Mutations in a nanobody modelled against a PaaI family thioesterase

The target was a PaaI family thioesterase from Massilicoli timonensis.

Target sequence: MNTEQIMERINSSPYLKENHLQVEMMQEKEAIASIIIDDNILNPHGYAHGGAIYSVADLAAGAACCYGGRSVVTLNGSINYIKAGSGFKLLAHAEVISKGGHTAVIGVRITNEKEILIAQATFTMYFVDQDRYDVKR

Starting nanobody, numbered sequentially rather than by an antibody scheme: QVQLVESGGGLVQAGGSLRLSCAASRSLSEFDDMGWYRQAPGKQRELVADISNDGKLLYADSVKGRFTIARDNAKNTAYLQMNSLKPEDTAVYYCNAERYGGPQKQLWGQGTQVTVSS

A model of the two together, with the target as the first chain:
């Protein structure tokens, strides 16, 4: 699959469609993902829920590892919430910090559409064999 | 309760100009940011221009040098002057007001259609 086909497959998944998440760009060592801040993801104060912010960060981190068609799962994610999730859209900018044979460390910055820094995260992604990942438990 | 109403949209030929207005039912000085967003059919809504209460400006790259945002707090109105219009500027344009840290976070207008013919 080429890059566009990989992105279309990711973006058609039910979780992403239901929550207005999508991968916007995917390159060898970076990706951008977005989420629309609509009523369904607000916290009680009227800002984007911390879980929604984590979701767009995780999506961007995974997408940064999927260039070239490899499968990944999240091993660990750590996020710092810096400012309330204001605006109408969040953008997660993921960059590969380090990549080994089995794992990758990804840095993610989350901003809104006005370039306000909302959160910053670090993810450890684990590369999986697609056949083993599909085995039922 | 504050309401935002856009006006000034319409049909214009490429290279033409339009001025959008956003009238508020109450004082705009309570809001930190005023902005214009647009949404073309089948696309996501995007920021066009933003002006903070202290006058800081932000423009989308696609409109820099062609569009100018202003706010007139005395008239409770925000403006978007759109010059050198292109067919790709065709969209519904929405006015937005945002207050950080307050009980009313965002307010949206209902939108005004801008259509630029080639």
């Amino acid at each position: 699959m080429n890059t566009e086909q990989i992105m279309e497959r990711i973006n058609s998944s039910p979780y992403l469609k239901e929550n207005h998440l999508q991968v916007e760009m995917m390159q060898e060592k970076e990706a951008i993902a977005s989420i629309i801040i609509d009523d369904n993801i607000l916290n009680p104060h009227g800002y984007a829920h911390g879980g929604a912010i984590y979701s767009v960060a995780d999506l961007a981190a995974g997408a940064a590892c999927c260039y070239g068609g490899r499968s990944v799962v999240t091993l660990n994610g750590s996020i710092n919430y810096i400012k309330a999730g204001s605006g109408f859209k969040l953008l997660a900018h993921a960059e590969v910090i380090s990549k080994g044979g089995h794992t990758a460390v990804i840095g993610v910055r989350i901003t809104n559409e006005k370039e306000i820094l909302i959160a910053q995260a670090t993810f450890t992604m684990y590369f999986v064999d697609q056949d083993r990942y599909d085995v039922k438990r | 309760q504050v309401q935002l109403v856009e006006s000034g949209g319409g049909l214009v030929q490429a290279g033409g100009s339009l001025r959008l207005s956003c009238a508020a039912s109450r004082s705009l000085s309570e809001f930190d940011d005023m902005g214009w967003y647009r949404q073309a059919p089948g696309k996501q809504r995007e920021l066009v221009a933003d002006i903070s209460n202290d006058g800081k400006l932000l423009y989308a790259d696609s409109v820099k040098g062609r569009f100018t945002i202003a706010r007139d707090n005395a008239k409770n109105t925000a403006y978007l002057q759109m010059n050198s219009l292109k067919p790709e500027d065709t969209a519904v344009y929405y006015c937005n007001a945002e207050r950080y840290g307050g009980p009313q976070k965002q307010l949206w207008g209902q939108g005004t259609q801008v259509t630029v013919s080639s």

All structures and binding outcomes described here were predicted computationally, not measured.

The first variant carried D33S, L58F and G101N. In the starting binder, Asp33 formed a salt bridge with target Lys114, Leu58 lay against that lysine, and the Gly101 backbone hydrogen-bonded to target Tyr47. The variant ranked worse than the start and could not be placed reliably, possibly because a charge partner for the lysine was gone.

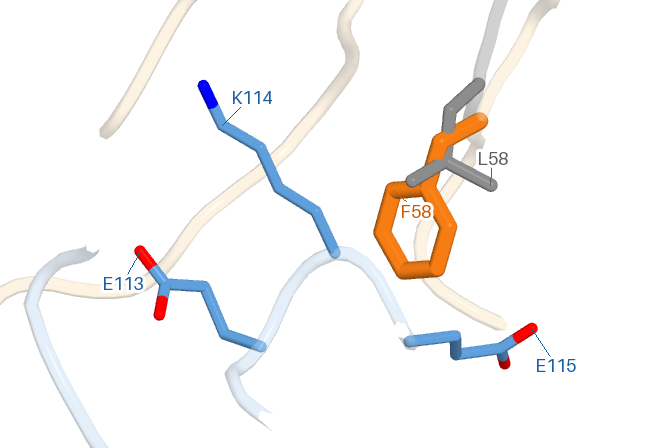
L58F near target Glu113, Lys114 and Glu115, with the old side chain gray, the new one orange and target residues blue. Here and below, any dashes link polar atoms that lie close in one sampled model; the text goes by what most predictions agree on, which may be fewer bonds.

D50I, N96Y and K105A came next. Asp50 in CDR2 paired with target Lys114, which Asn96 only grazed, while Lys105 in CDR3 contacted the target's His45 to Tyr47 loop. The calculation strongly disfavored the combination. No dependable complex emerged, perhaps because two contact patches were disturbed at once.

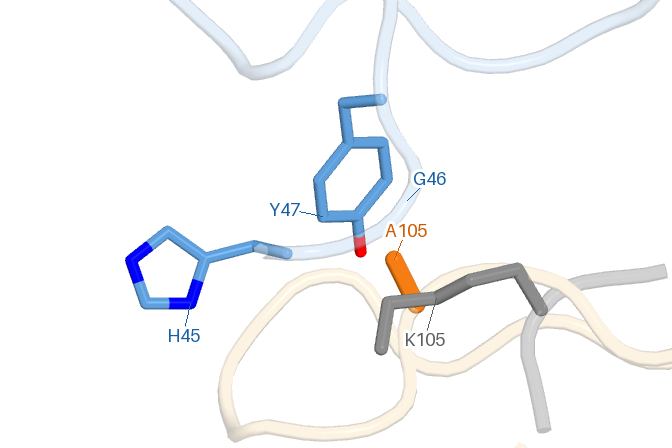
K105A beside target His45, Gly46 and Tyr47.

Another variant combined L58R, E98D and Y100R. Binder Glu98 had bridged to target Lys114 and hydrogen-bonded to the target Gly87 backbone, and Tyr100 had rested on target Ser86 and Ile116. It ranked worse, with an uncertain binding mode. Two added positive charges near the lysine may have contributed.

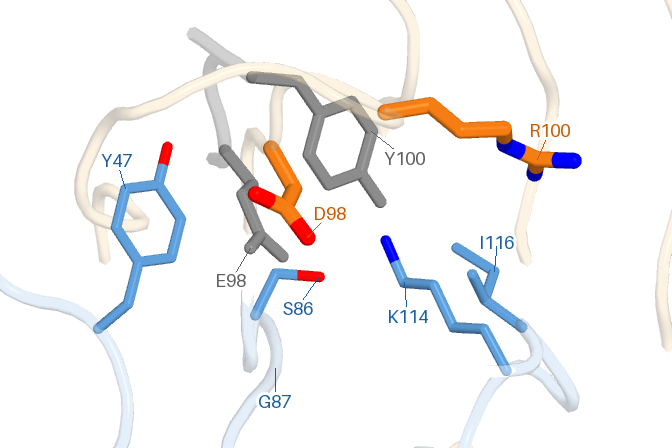
E98D and Y100R with target Tyr47, Ser86, Gly87, Lys114 and Ile116.

L58F and E98D were then paired, altering two neighbors of target Lys114. By the model, this variant was much less likely to bind, and its contacts were unresolved. Aspartate may reach too short a distance, or phenylalanine may crowd the lysine.

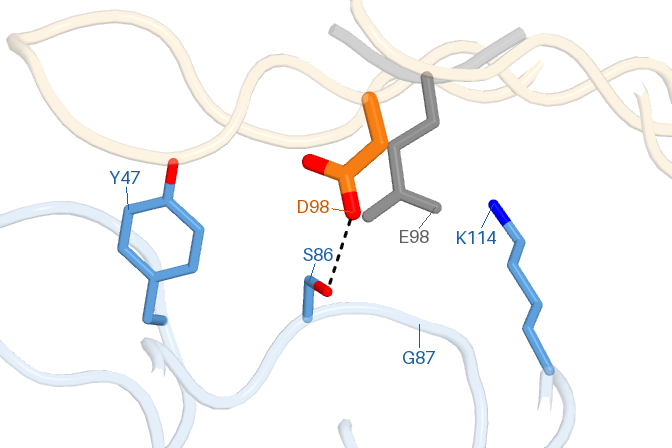
E98D with target Tyr47, Ser86, Gly87 and Lys114.

D33N, D50K and G101Y replaced two acidic partners of target Lys114 and the glycine bonded to target Tyr47. They were expected to reduce affinity sharply. No reliable structure resulted, but a lysine at binder position 50 would plausibly repel the target's own.

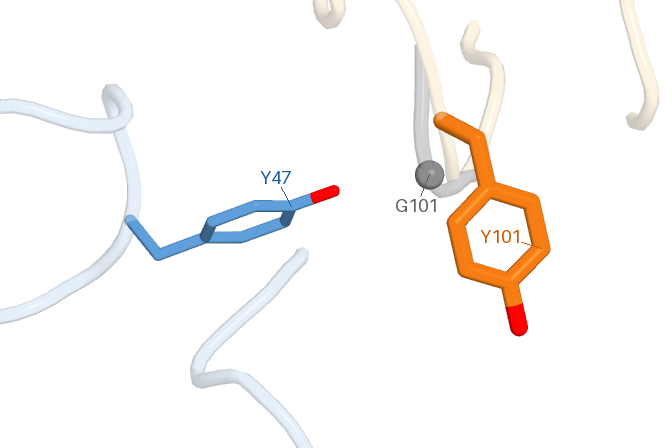
G101Y near target Tyr47, overlaid on the earlier design's pose.

D33E, Y100G and K105I lengthened one partner of target Lys114, removed the ring lying on target Ser86 and Ile116, and replaced the lysine bonded to the target His45 backbone. This variant ranked far worse. Its placement was uncertain, so the three effects could not be separated.

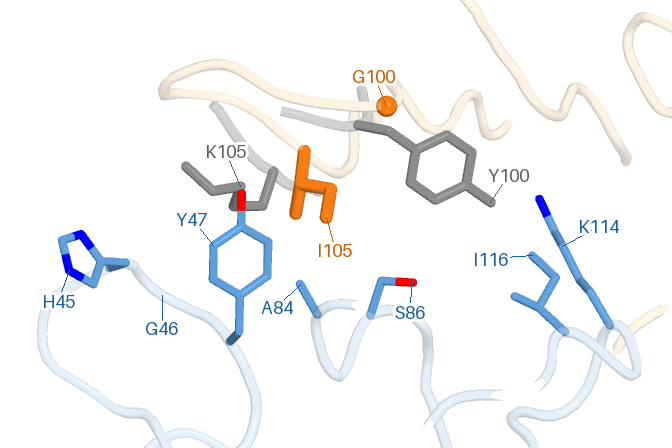
K105I and Y100G with target His45, Gly46, Tyr47, Ser86 and Ile116.

D50G, L58A and E98L all changed side chains that contacted target Lys114. The set was strongly disfavored and gave no trustworthy complex. Removing two carboxylates and much of a hydrophobic contact probably left little to hold the lysine.

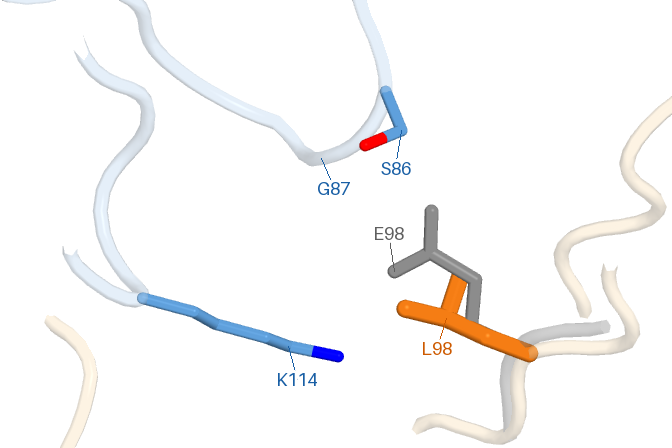
E98L near target Ser86, Gly87 and Lys114, overlaid on the earlier design's pose.

E98Y and K105R, also made on the starting design, changed the CDR3 glutamate that reached target Gly87 and Lys114 and the lysine beside the target's His45 loop. The variant ranked better and became the running best. Tyr98 gave up the salt bridge but lay against target Ser86 and Gly87, retaining the hydrogen bond to the latter. Arg105 bonded to target Tyr47 and the backbones of target His45 and Gly46, as suits a guanidinium group rich in donors. These gains may have outweighed the losses, though neither mutation was tested alone.

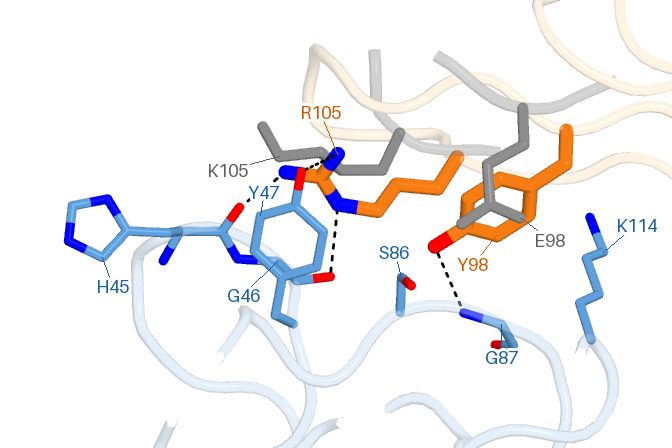
K105R and E98Y with target His45, Gly46, Tyr47, Ser86, Gly87 and Lys114.

On that background, D50G and R105W removed a salt bridge to target Lys114 and the newly bonded arginine. Predicted binding became much less likely, with no clear docking arrangement. Neither replacement seems able to reproduce those polar contacts.

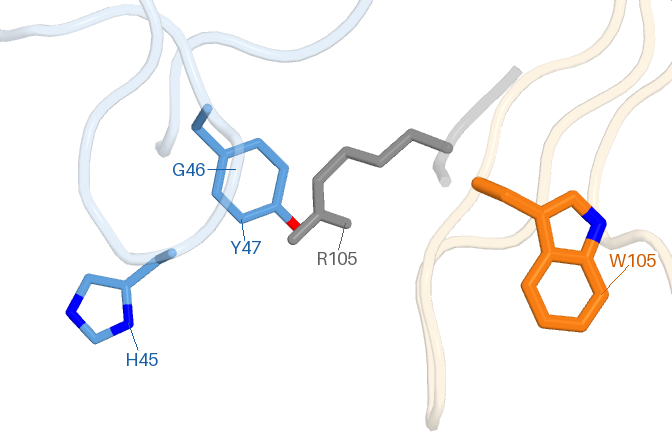
R105W near target His45, Gly46 and Tyr47, overlaid on the earlier design's pose.

L58I, Y98E and Q104Y followed. Leu58 had touched target Lys114, Tyr98 had touched target Ser86 and Gly87, and Gln104 in CDR3 had no lasting contact. The calculation favored this variant, and all three mutations were carried forward. Ile58 stayed against the lysine and Glu98 regained its salt bridge. Tyr104 settled against target Gly46, Tyr47 and Ser86, hydrogen-bonded to the target Gly87 backbone, and made a main-chain bond with target His45. The likely advantage was that a tyrosine still covered this surface while position 98 returned to the lysine.

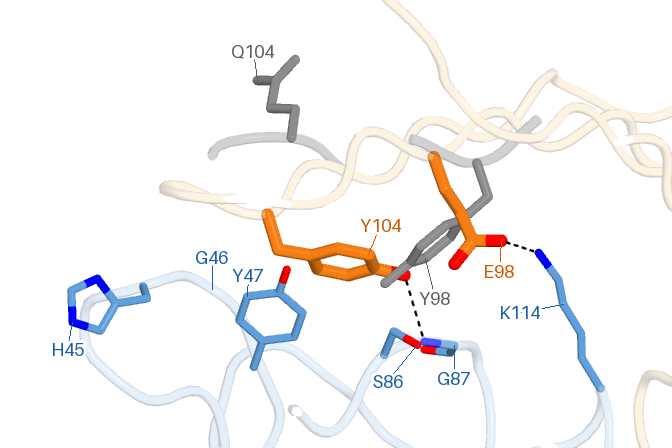
Y98E and Q104Y with target His45, Gly46, Tyr47, Ser86, Gly87 and Lys114.

The next variant introduced M34V, Y100R and Q106N. Met34 in CDR1 made no persistent contact, Tyr100 leaned on target Ser86, and Gln106 bonded to the target Gly87 backbone. It ranked better and became the running best. Arg100 contacted target Ser86 and Ile116, despite approaching the like charge of target Lys114. Val34 remained out of contact, and Asn106 lost the hydrogen bond. Elsewhere, Asp33 gained packing with target Lys114, Tyr37 met target Phe88 again, and Glu98 bonded to target Gly87. A closer overall fit may explain the result, which cannot be assigned to one mutation.

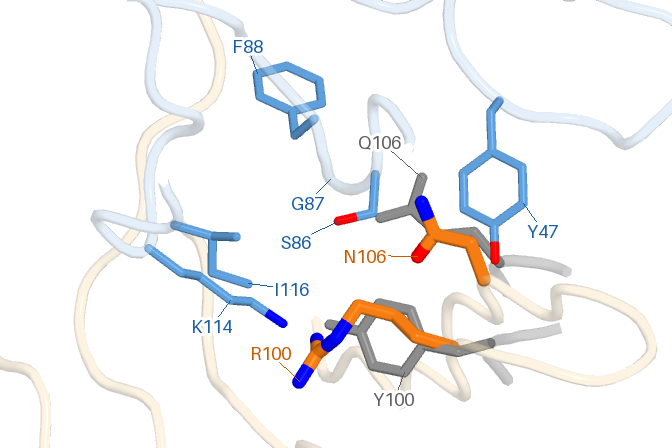
Y100R and Q106N with target Tyr47, Ser86, Gly87, Phe88, Lys114 and Ile116.

I58V, N96P and Y104T altered two residues near target Lys114 and the tyrosine spanning the target's Gly46 and Ser86 loops. A large loss of affinity was predicted, and the complex was poorly defined. Threonine probably could not cover the same surface, and proline may have distorted the base of CDR3.

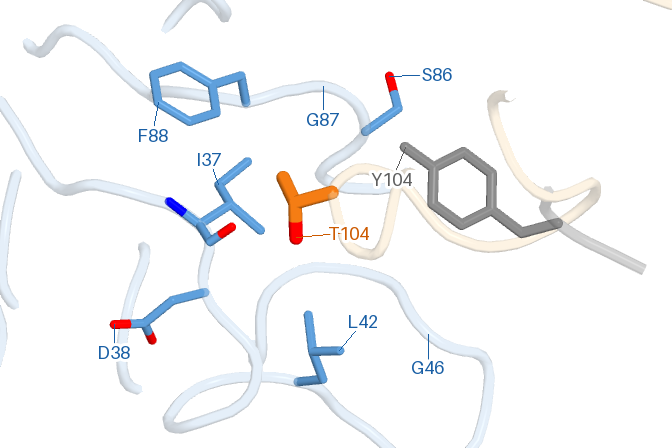
Y104T near target Leu42, Gly46, Ser86, Gly87 and Phe88, overlaid on the earlier design's pose.

D50Y, R100K and Y104F changed an acid paired with target Lys114, the arginine on target Ser86 and Ile116, and the tyrosine bonded to target Gly87. The variant ranked far worse and had no settled position on the target. Loss of both a carboxylate and a hydroxyl was a plausible cause.

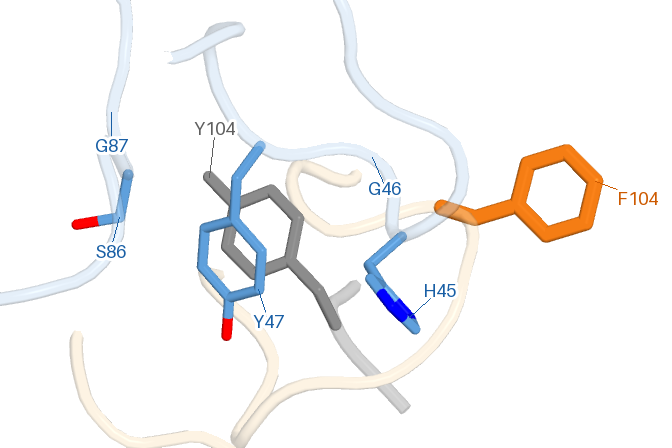
Y104F near target His45, Gly46, Tyr47, Ser86 and Gly87, overlaid on the earlier design's pose.

I58Q and R100V replaced the isoleucine against target Lys114 and the arginine reaching target Ser86 and Ile116. The pair was strongly disfavored. Gln58 still met the lysine, but Val100 only brushed target Tyr47 and Ser86, and binder Asp33 and Tyr37 lost some packing. Valine appeared too short for this site.

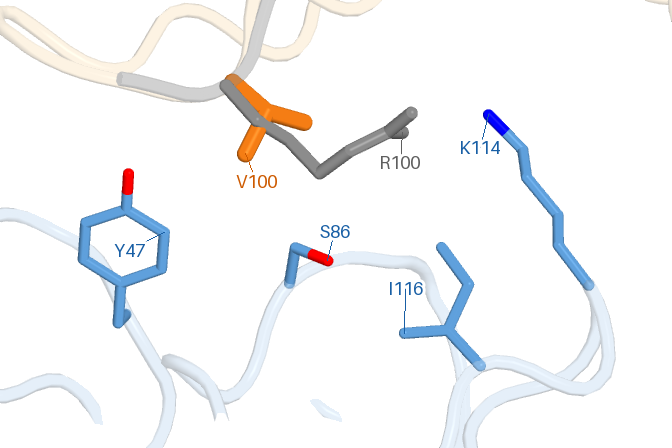
R100V with target Tyr47, Ser86, Lys114 and Ile116.

D33E, I58L and Y104F made conservative changes to two contacts with target Lys114 and to the tyrosine bonded to target Gly87. The model rated this variant much less likely to bind. Leu58 and Phe104 preserved their packing, but Phe104 lacked the bond to Gly87 and Glu33 lost the salt bridge. Binder Glu98 also came near the like-charged target Glu113. This suggested that precise polar geometry mattered beyond shape or charge alone.

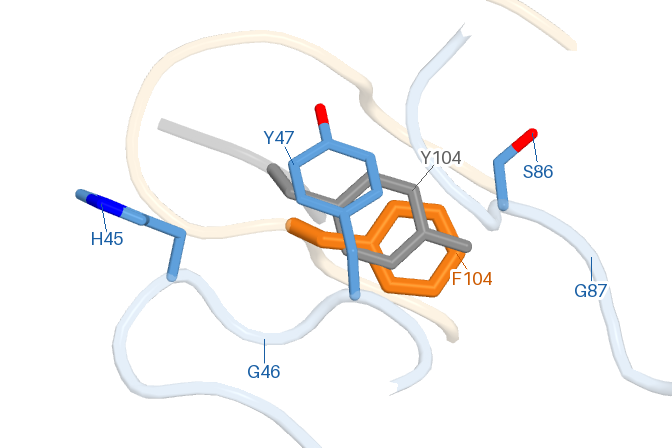
Y104F with target His45, Gly46, Tyr47, Ser86 and Gly87.

R100E, P103G and N106Q all lay in CDR3, where Arg100 touched target Ser86 and Ile116, Pro103 had no stable contact, and Asn106 skimmed target Gly87. The variant ranked worse. Gln106 recovered its bond to Gly87, but Glu100 and Gly103 made only marginal contacts, and binder Glu98 and Gly101 lost hydrogen bonds. The loop probably sat less well overall.

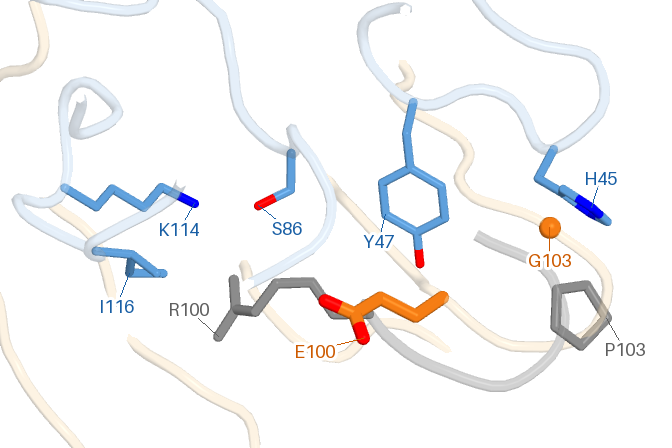
R100E and P103G with target His45, Tyr47, Ser86, Lys114 and Ile116.

I58V and N96D shortened one contact with target Lys114 and placed an acid at a position that scarcely reached it. Affinity was expected to fall markedly. The complex could not be modelled reliably, so contacts offered no explanation.

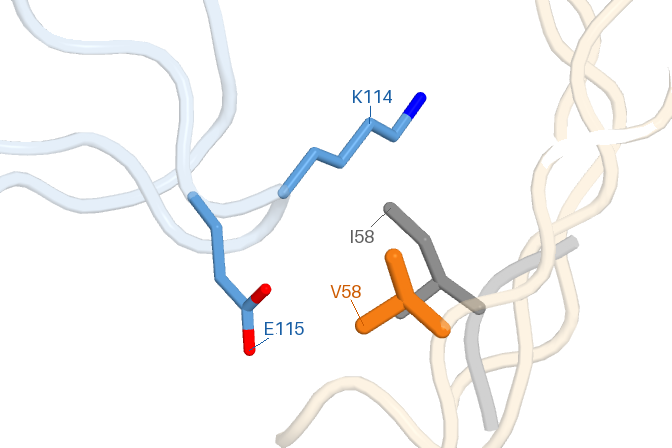
I58V beside target Lys114 and Glu115.

G101T and Y104I changed the glycine bonded to target Tyr47 and the tyrosine lying across target Gly46, Tyr47 and Ser86. This variant ranked far worse. Thr101 kept the backbone bond, whereas Ile104 made no sustained contact. New backbone bonds from binder Arg100 and Gly102 to target Tyr47 apparently did not make up for the missing tyrosine.

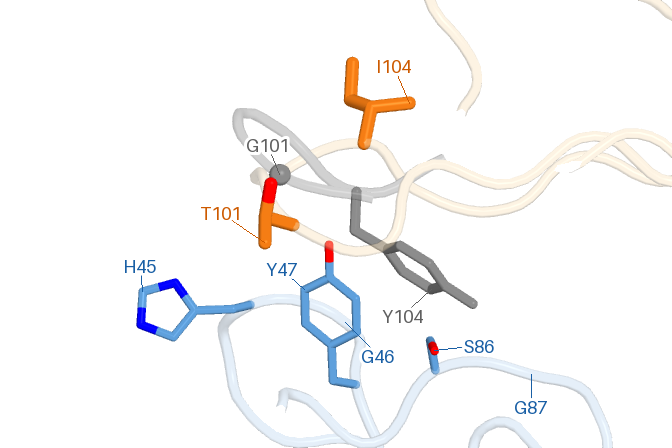
Y104I and G101T with target His45, Gly46, Tyr47, Ser86 and Gly87.

The best design overall carried M34V, L58I, Y100R, Q104Y, K105R and Q106N. It ranked far better than the start, and its interface was predicted with confidence.

Final sequence: QVQLVESGGGLVQAGGSLRLSCAASRSLSEFDDVGWYRQAPGKQRELVADISNDGKLIYADSVKGRFTIARDNAKNTAYLQMNSLKPEDTAVYYCNAERRGGPYRNLWGQGTQVTVSS

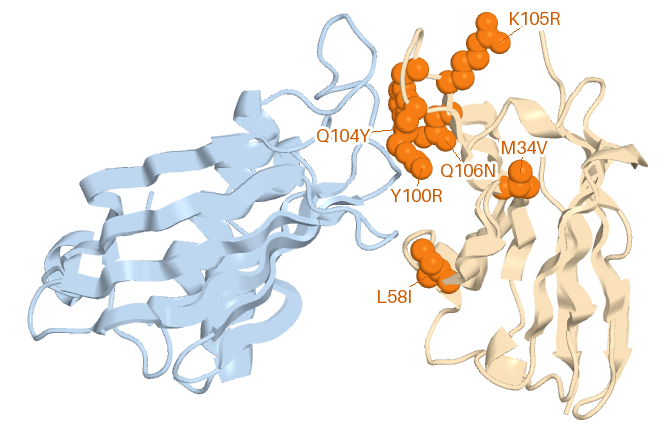
The final complex, with the target pale blue, the binder pale orange and side chains that differ from the start as orange spheres.

The predictions favored a binder that surrounded target Lys114 with the acids Asp33, Asp50 and Glu98 and the aliphatic Ile58. In CDR3 they favored Tyr104, with its ring on target Gly46, Tyr47 and Ser86 and a hydrogen bond to target Gly87. Alongside it, the long Arg100 reached target Ser86 and Ile116, and the Gly101 backbone bonded to target Tyr47. Arg105 was retained, although it was not among the final design's main contacts. The unmutated framework residues Tyr37, Arg45 and Trp108 covered target Phe88, while Tyr37 and Leu47 met target Glu113 and Gln44 bonded to target Lys89.

The predictions disfavored every variant that replaced binder Asp33, Asp50, Asn96 or Tyr104, even conservatively. The same held for variants with glycine, valine, glutamate or lysine at position 100, or a nonpolar residue at 105. Position 98 was more tolerant, accepting tyrosine in one background. Because mutations were always made in groups, these preferences remain inferences about individual positions.